The target is a DUF4440 domain-containing protein from Pseudoxanthomonas.

Target sequence, which may be one domain of the protein: MDSLLAELTALETELHHPGSPCTRERLERLLHPDFHEVGRSGVRYTRQGVIDFLATRTQVPNVVACDHRIDVMGPDLALLHFRSQELGGDGAPFHVALRASVWRRTDAGWQLSYHQGTPAAL

Starting nanobody, numbered sequentially like the target: EVQLQESGGGLVQAGGSLRLSCAASGSDISIYDSGWYRQAPGKQREVVAVIYNSGSLFYVDSVKGRFTISRDNAKNTVYLQMNSLKPEDTAVYYCNVLLYDEANIYEWGKGTLVTVSS

The predicted pose of the binder on its target:
Amino acid sequence: MDSLLAELTALETELHHPGSPCTRERLERLLHPDFHEVGRSGVRYTRQGVIDFLATRTQVPNVVACDHRIDVMGPDLALLHFRSQELGGDGAPFHVALRASVWRRTDAGWQLSYHQGTPAAL
Amino acid sequence: EVQLQESGGGLVQAGGSLRLSCAASGSDISIYDSGWYRQAPGKQREVVAVIYNSGSLFYVDSVKGRFTISRDNAKNTVYLQMNSLKPEDTAVYYCNVLLYDEANIYEWGKGTLVTVSS
């Protein structure tokens, strides 16, 4: 549990929250072929659209992710939950979301199959 | 592709007002969260105000009661009304839209300078 939580948290952090510069090859390995997501705004994002955003980003935003927990649903399937936010100069949070990610283990390793953000009430 | 152009900056006396505009093209910005950020000399760019696509608002504490963010969907434009300006509000002001809200990837305008003299 703790080792898989740490592994999937690291992969999620590489992709986003806050993310790292990634090659398109790396992104194609991390994102399942059937990947898609829905943002906290309700905007739907395709796999190719996400690759294009992540491969071309020039800055890493000041995003804080916390409260990671995992539901292991099978040997090759896990649900990662967490909270994300940005902080203003006064420390006030904005763009606050509760998030869920579906990770699948395949021959290529663990791959993100689905992600959804929900605006947090706070 | 969304393109953003700010206008309305300039030199103003302390206590004065300015209205910044951010005209968008290439996409309907009402589906995105939009914001105004500022960067003072020698400082990091920081959030000032956000208007979420829901219509909800966020302001950093230092501008509450003085600044108002709004959006005109028909003009595809976001505004920042700045009242009771102070010298510490001097900065380059940038508008943005949140293109990819999972990794907080923004599209940014070019910026407009606001100088508040004492």

All the structures and binding changes here are a computer's predictions, not laboratory observations.

## Trial 1: Tyr100 to Asn

Asparagine in place of Tyr100, in the nanobody's CDR3 loop, is predicted to be deleterious. The tyrosine hydrogen-bonds to the target's His16 and Glu37 and rests against its Tyr45, Val50, Phe53 and Leu54. Asparagine keeps only the contact with Tyr45. It is probably too short and polar to cover this oily patch while reaching the polar partners, so tyrosine stays.

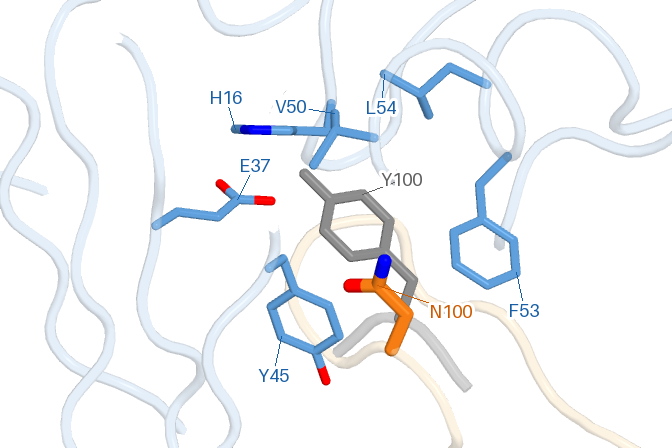
Asparagine (new, orange) in place of Tyr100 (old, gray), with target residues in blue, including His16, Glu37, Tyr45 and Phe53. Only one of the repeated predictions is pictured each time, with dashes for its possible hydrogen bonds; the text goes by what most predictions agree on, which may be fewer bonds.

## Trial 2: Ala103 to Ser

Serine in place of Ala103, also in CDR3, is predicted to be neutral. Alanine sits against the target's His16, whereas serine only grazes it and a few nearby residues. The added hydroxyl finds no steady hydrogen bond, which may be why it brings no advantage. The design keeps alanine.

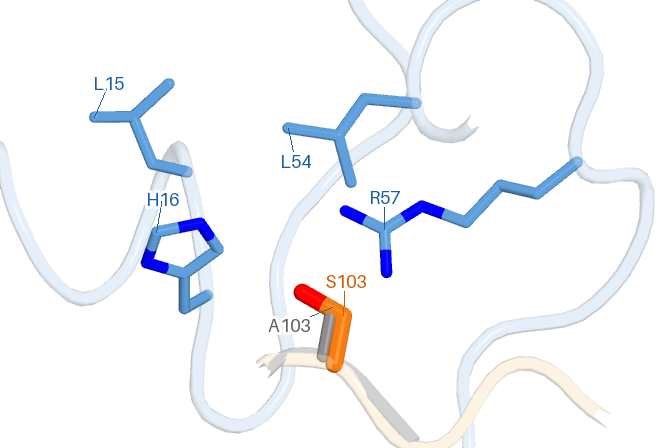
Serine in place of Ala103, with the target's Leu15, His16, Leu54 and Arg57.

## Trial 3: Tyr106 to Ile

With isoleucine in place of Tyr106 in CDR3, the nanobody is a far poorer predicted binder. Tyrosine both packs against and hydrogen-bonds to the target's Glu86 and His95. Isoleucine makes no lasting contact, and several other CDR3 contacts fall away too. A short hydrocarbon side chain seems ill suited to these polar partners.

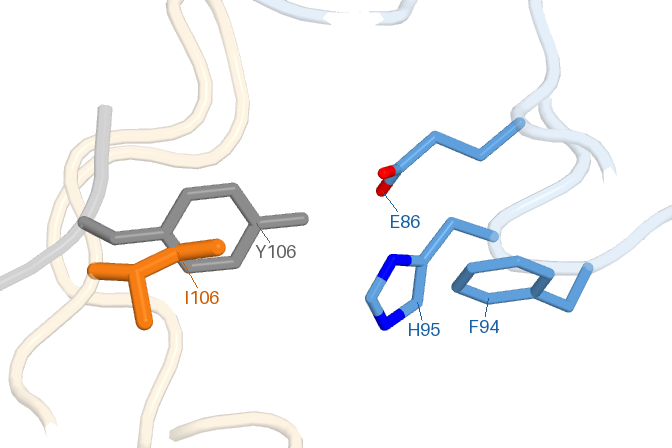
Isoleucine in place of Tyr106, with the target's Glu86, Phe94 and His95.

## Trial 4: Tyr106 to Lys

Lysine in place of Tyr106 leaves predicted binding about the same. It gives up the ring's contacts but forms a salt bridge with the target's Glu86. Like tyrosine, and unlike isoleucine, lysine carries a hydrogen-bond donor on a long side chain, so reaching Glu86 may matter more than being aromatic. With no clear gain, tyrosine remains.

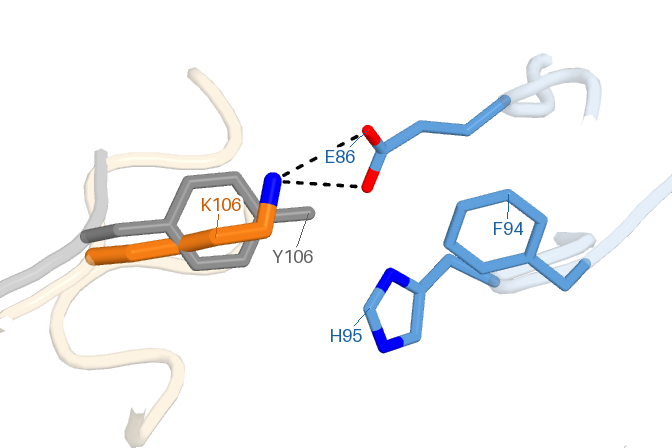
Lysine in place of Tyr106, with the target's Glu86, Phe94 and His95.

## Trial 5: Asp101 to Leu

Putting leucine in place of Asp101 in CDR3 gives a poorer predicted binder. The aspartate's side chain hydrogen-bonds to the target's Arg40 backbone and to Ser41, while its own backbone bonds to Arg40, Tyr45 and Arg99. Leucine merely leans on Arg40. Its side chain cannot accept hydrogen bonds, and losing them probably unsettles the backbone as well.

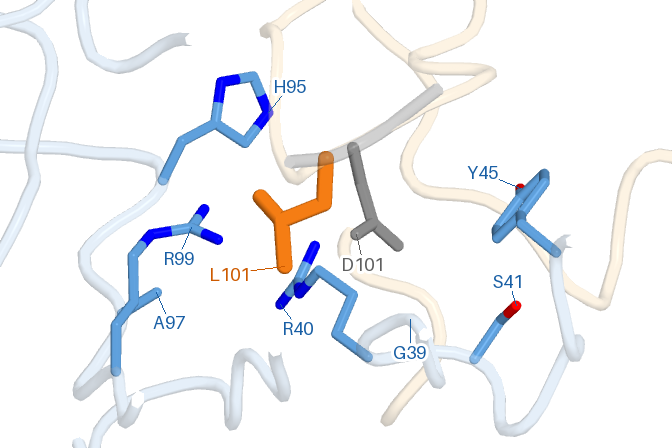
Leucine in place of Asp101, with target residues including Arg40, Ser41, Tyr45 and Arg99.

## Trial 6: Asn104 to Gly

Glycine in place of Asn104 in CDR3 is predicted to be beneficial. Asparagine touches the target's Pro61 and Val63 and hydrogen-bonds to Glu86, while glycine just brushes Pro61. Nearby, the nanobody's Asp101 trades its hydrogen bonds with the target's Ser41 and Tyr45 for a salt bridge with Arg99.

Glycine's own contacts cannot explain the gain. It allows backbone angles that other residues find costly, so it may let the loop settle more comfortably. This becomes the best design so far, and Gly104 is carried forward.

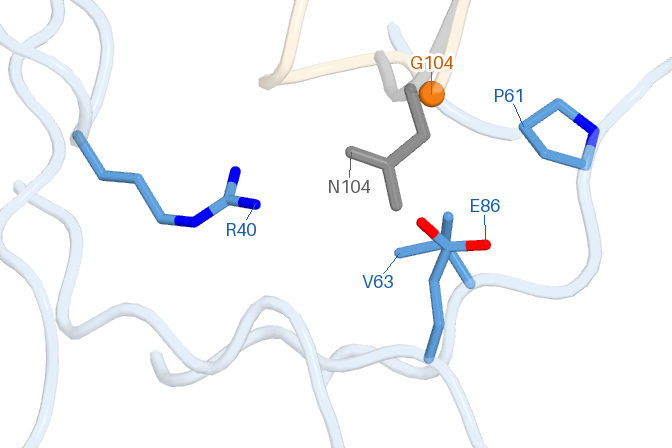
Glycine in place of Asn104, with the target's Arg40, Pro61, Val63 and Glu86.

## Trial 7: Tyr52 to Arg

Arginine in place of Tyr52, in CDR2, is predicted to be strongly deleterious. The tyrosine lies against the target's His95 and hydrogen-bonds to its backbone. Arginine does neither and brings a positive charge close to the target's Arg40. The nanobody's Leu98 and Tyr106 also stop packing against His95, so repulsion probably compounds a wider loss of fit.

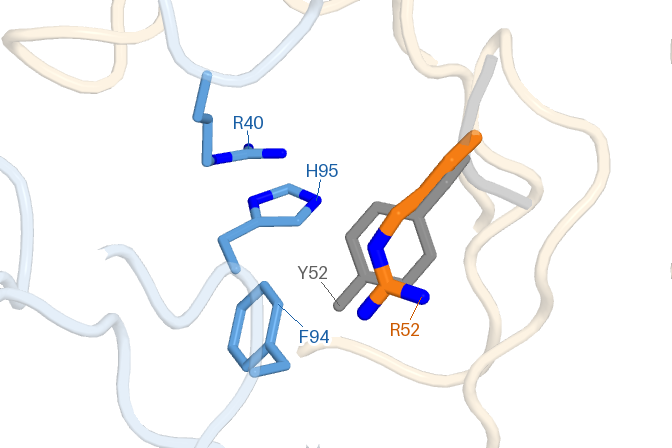
Arginine in place of Tyr52, with the target's Arg40, Phe94 and His95.

## Trial 8: Tyr106 to Asn

Asparagine in place of Tyr106 makes a poorer predicted binder than the best design so far. Tyrosine's contacts with the target's Glu86 and His95 vanish, and nothing steady replaces them. Asparagine can donate hydrogen bonds but apparently lacks the reach of tyrosine or lysine. Polarity alone does not seem enough here.

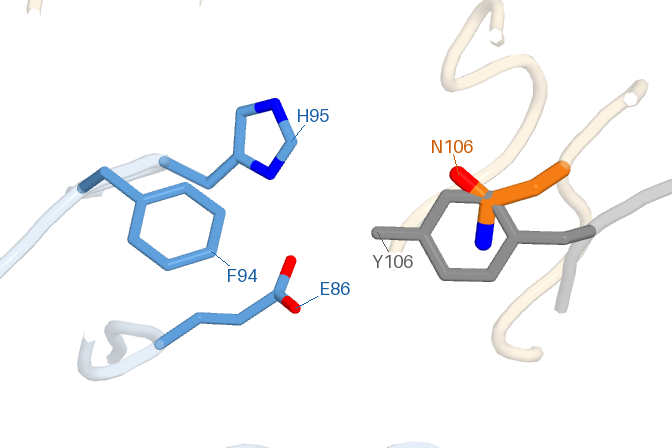
Asparagine in place of Tyr106, with the target's Glu86, Phe94 and His95.

## Trial 9: Asp33 to Ile

Predicted binding falls sharply with isoleucine in place of Asp33 in CDR1. Aspartate forms a salt bridge with the target's Arg40 and touches His95, whereas isoleucine contacts only Ser41. The bridge between the nanobody's Asp101 and the target's Arg99 disappears too. Offering Arg40 a hydrocarbon where it had a negative partner is the likely problem.

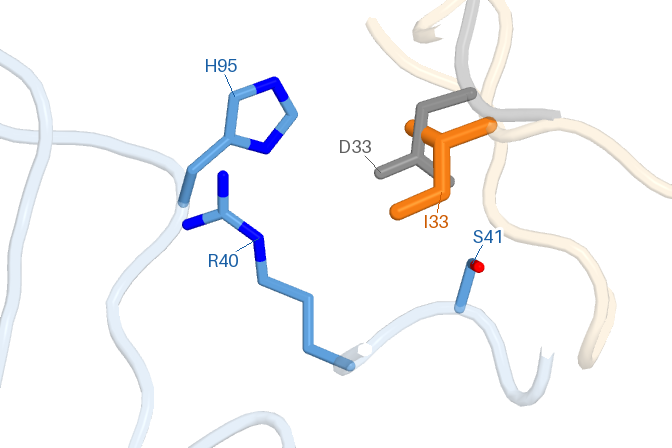
Isoleucine in place of Asp33, with the target's Arg40, Ser41 and His95.

## Trial 10: Asn53 to Arg

Arginine in place of Asn53 in CDR2 is predicted to be deleterious. Both residues touch the target's Ser41 and hydrogen-bond to its backbone, so the local contacts do not explain the drop. Farther off, the nanobody's Tyr106 loses its packing on the target's His95, while its Tyr52 gains a hydrogen bond there.

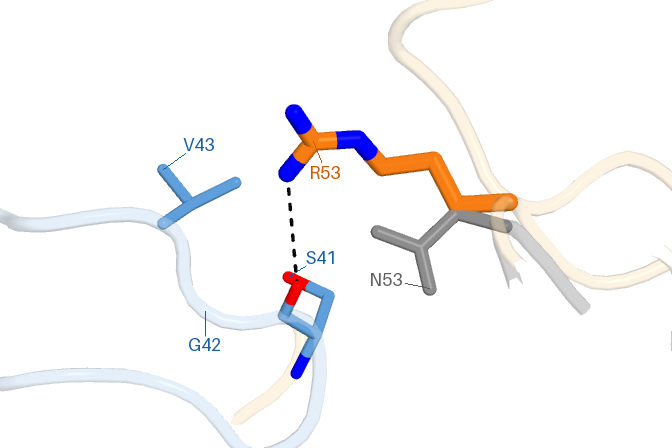
Arginine in place of Asn53, with the target's Ser41, Gly42 and Val43.

## Trial 11: Phe58 to Lys

The variant with lysine in place of Phe58, in CDR2, is a poorer predicted binder. Phenylalanine covers the target's Ala92 and Phe94; lysine touches only Phe94. A flat, nonpolar ring probably suits this hydrophobic surface better than a flexible, charged chain. New hydrogen bonds elsewhere, including one from the nanobody's Tyr37 to the target's Glu86, do not make up the difference.

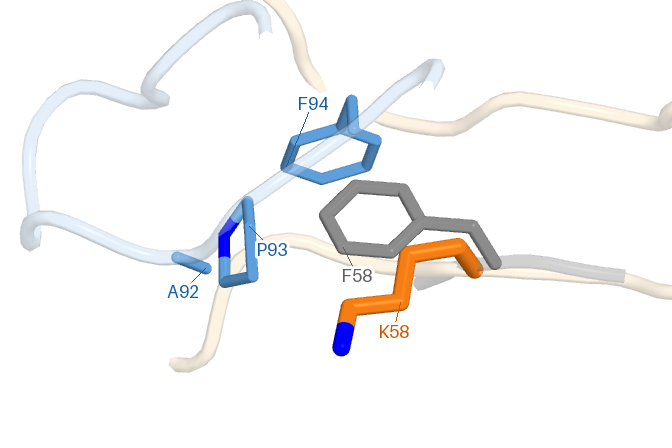
Lysine in place of Phe58, with the target's Ala92, Pro93 and Phe94.

## Trial 12: Tyr52 to Phe

Phenylalanine in place of Tyr52 yields a much poorer predicted binder. The ring still rests on the target's His95, but without the hydroxyl it cannot hydrogen-bond to that residue's backbone. The nanobody's Asp101 also loses its salt bridge with the target's Arg99. So large an effect from removing one oxygen suggests that the hydroxyl helps anchor the interface.

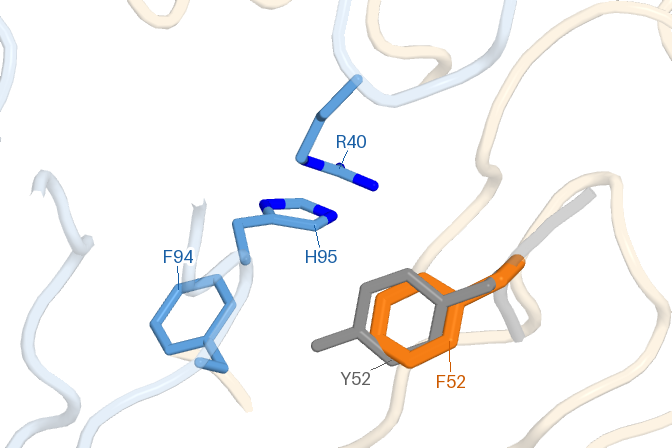
Phenylalanine in place of Tyr52, with the target's Arg40, Phe94 and His95.

## Trial 13: Tyr52 to Ile

Isoleucine in place of Tyr52 is predicted to be deleterious. It only skims the target's Arg40 and His95, losing both the ring packing and the hydrogen bond. All three replacements lack that bond to the His95 backbone, which supports its importance. The contacts do not readily explain why isoleucine costs less than phenylalanine.

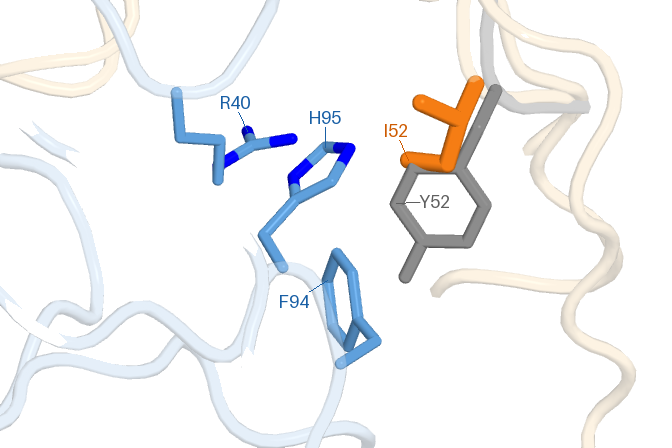
Isoleucine in place of Tyr52, with the target's Arg40, Phe94 and His95.

## Trial 14: Asp33 to Ser

Serine in place of Asp33 weakens predicted binding. The salt bridge with the target's Arg40 dwindles to a glancing contact, and the packing against His95 goes. Small, polar serine is tolerated better than isoleucine, but neither supplies the negative charge that this position appears to need.

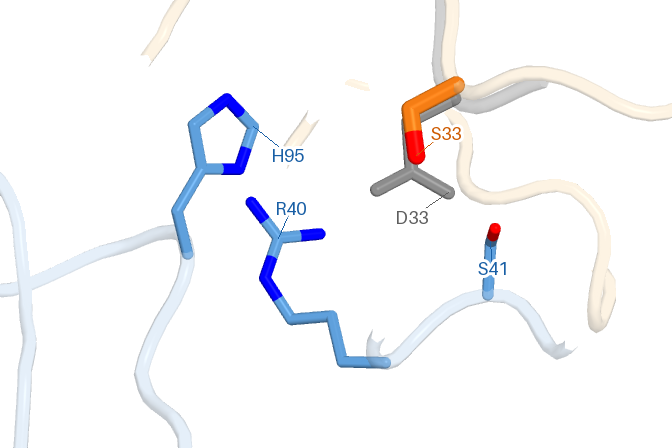
Serine in place of Asp33, with the target's Arg40, Ser41 and His95.

## Trial 15: Leu98 to Phe

Phenylalanine in place of Leu98 in CDR3 is predicted to be highly deleterious. Leucine nestles against the target's His95. The variant has no reliably predicted binding position, so its contacts are unknown. The larger, rigid ring may not fit where several nanobody side chains already gather around His95.

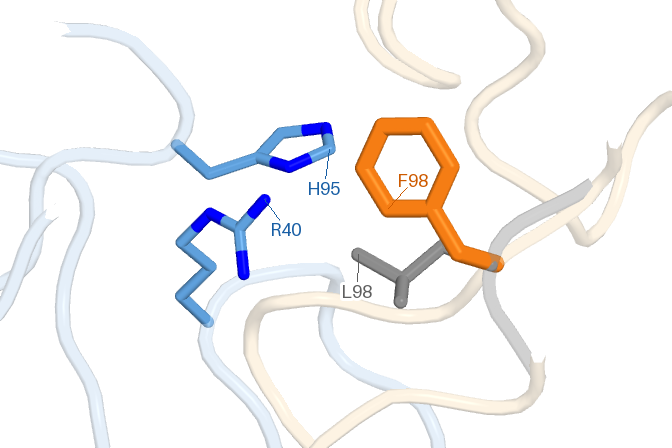
Phenylalanine in place of Leu98, laid onto the earlier design's pose, with the target's Arg40 and His95.

## Trial 16: Asp33 to Arg

With arginine in place of Asp33, the design is a far poorer predicted binder. Its placement on the target is too uncertain for contacts to be read. The edit puts a long, positive side chain where aspartate paired with the target's Arg40, making repulsion and crowding plausible causes. Together with isoleucine and serine, it points to a need for an acid here.

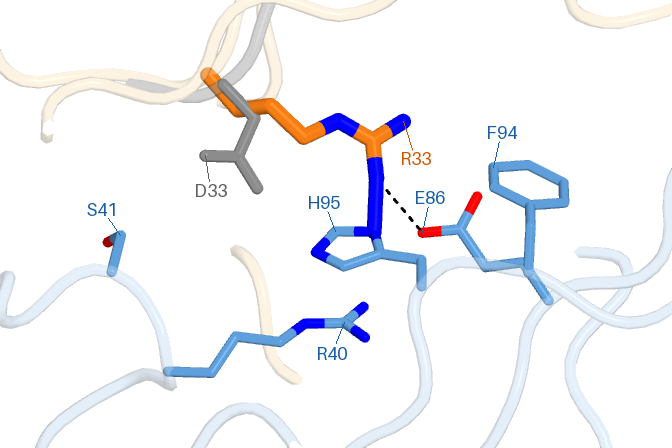
Arginine in place of Asp33, with target residues including Arg40, Glu86 and His95.

## Trial 17: Leu99 to Trp

Tryptophan in place of Leu99 in CDR3 lowers predicted affinity. Either residue packs against the target's Phe53 and makes a backbone hydrogen bond to Tyr45, so the extra bulk wins no new partner. The nanobody's Asn53 stops packing against the target's Ser41, but the contacts offer little else to explain the result.

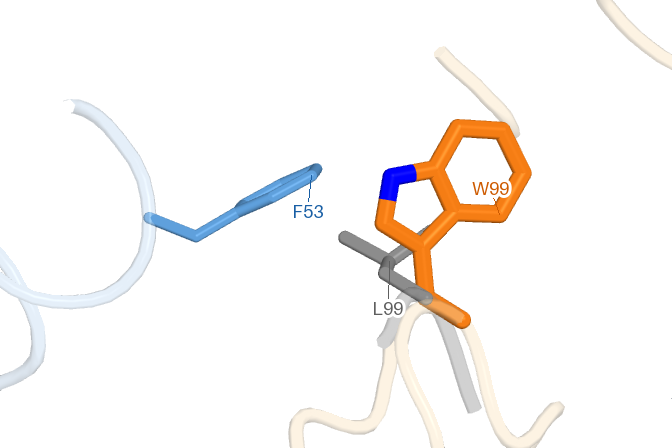
Tryptophan in place of Leu99, with the target's Phe53.

## Trial 18: Asp101 to Tyr

Tyrosine in place of Asp101 is predicted to be deleterious. The ring spreads across the target's Arg40, Glu86, His95 and Arg99 and hydrogen-bonds to the His95 backbone. However, aspartate's salt bridge with Arg99 and its bond to the Arg40 backbone are gone, and the nanobody's Asn53 lets go of the target's Ser41. As with leucine, a compact acid seems to suit this arginine-flanked spot better than a larger, uncharged residue.

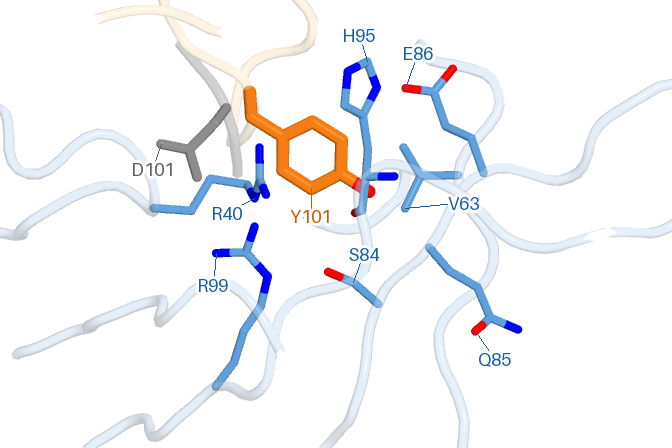
Tyrosine in place of Asp101, with target residues including Arg40, Glu86, His95 and Arg99.

## Trial 19: Glu102 to Leu

Leucine in place of Glu102 in CDR3 gives a better predicted binder. Glutamate forms a salt bridge with the target's Arg99 and hydrogen-bonds to His16 and His115, but it also lies near the target's acidic Glu12 and Glu37. Leucine keeps the packing against His16, Arg99 and His115, reaches Phe82, and makes a backbone hydrogen bond to His17.

Relief from charge repulsion and added nonpolar packing probably outweigh the lost polar bonds, especially as the nanobody's Asp101 still pairs with Arg99. The edit is kept.

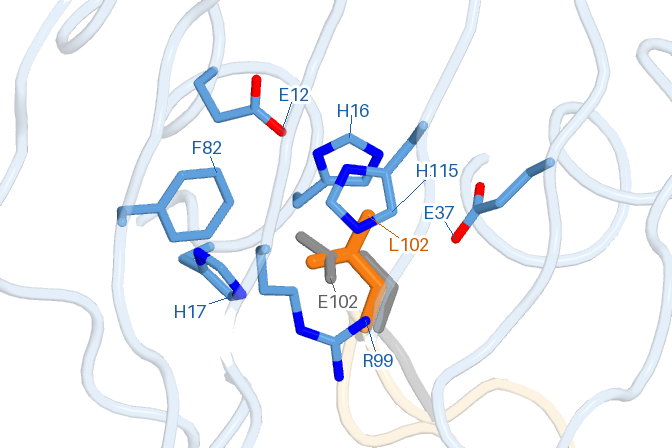
Leucine in place of Glu102, with target residues including Glu12, His16, Glu37, Phe82 and Arg99.

## What this target wants

The best design overall has glycine in place of Asn104 and leucine in place of Glu102. It is a far better predicted binder than the starting nanobody, with a confidently modelled interface.

Final sequence: EVQLQESGGGLVQAGGSLRLSCAASGSDISIYDSGWYRQAPGKQREVVAVIYNSGSLFYVDSVKGRFTISRDNAKNTVYLQMNSLKPEDTAVYYCNVLLYDLAGIYEWGKGTLVTVSS

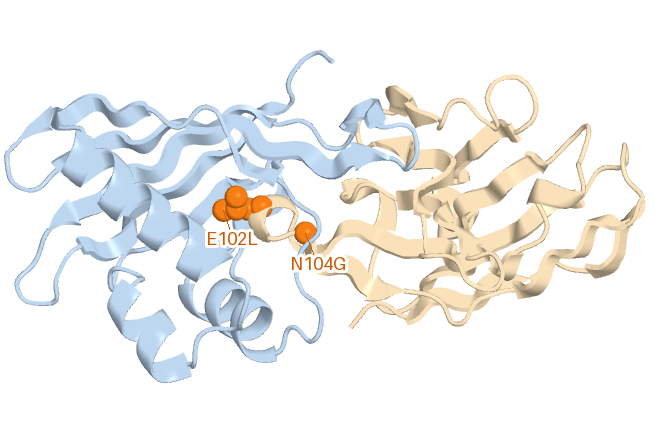
The final complex, with the target pale blue, the nanobody pale orange and the side chains that differ from the start as orange spheres.

The predictions favor aspartates at nanobody positions 33 and 101, paired with the target's Arg40 and Arg99, but leucine at 102, where an acid would sit near the target's Glu12 and Glu37. They also favor glycine at 104, perhaps for its flexibility.

Three nanobody tyrosines carry much of the modelled interface. Tyr100 joins hydrophobic packing to hydrogen bonds with the target's His16 and Glu37, Tyr52 bonds to the target's His95 backbone, and Tyr106 reaches the target's Glu86, a job lysine does about as well. The nanobody's Phe58, alongside its untested Tyr37, Val47 and Val50, provides nonpolar cover for the target's Phe94.

On the nanobody, the predictions argue against arginine at 33, 52 or 53, lysine at 58, aromatic bulk at 98, 99 or 101, shorter side chains at 100 or 106, and above all losing the hydroxyl at 52 or the negative charge at 33.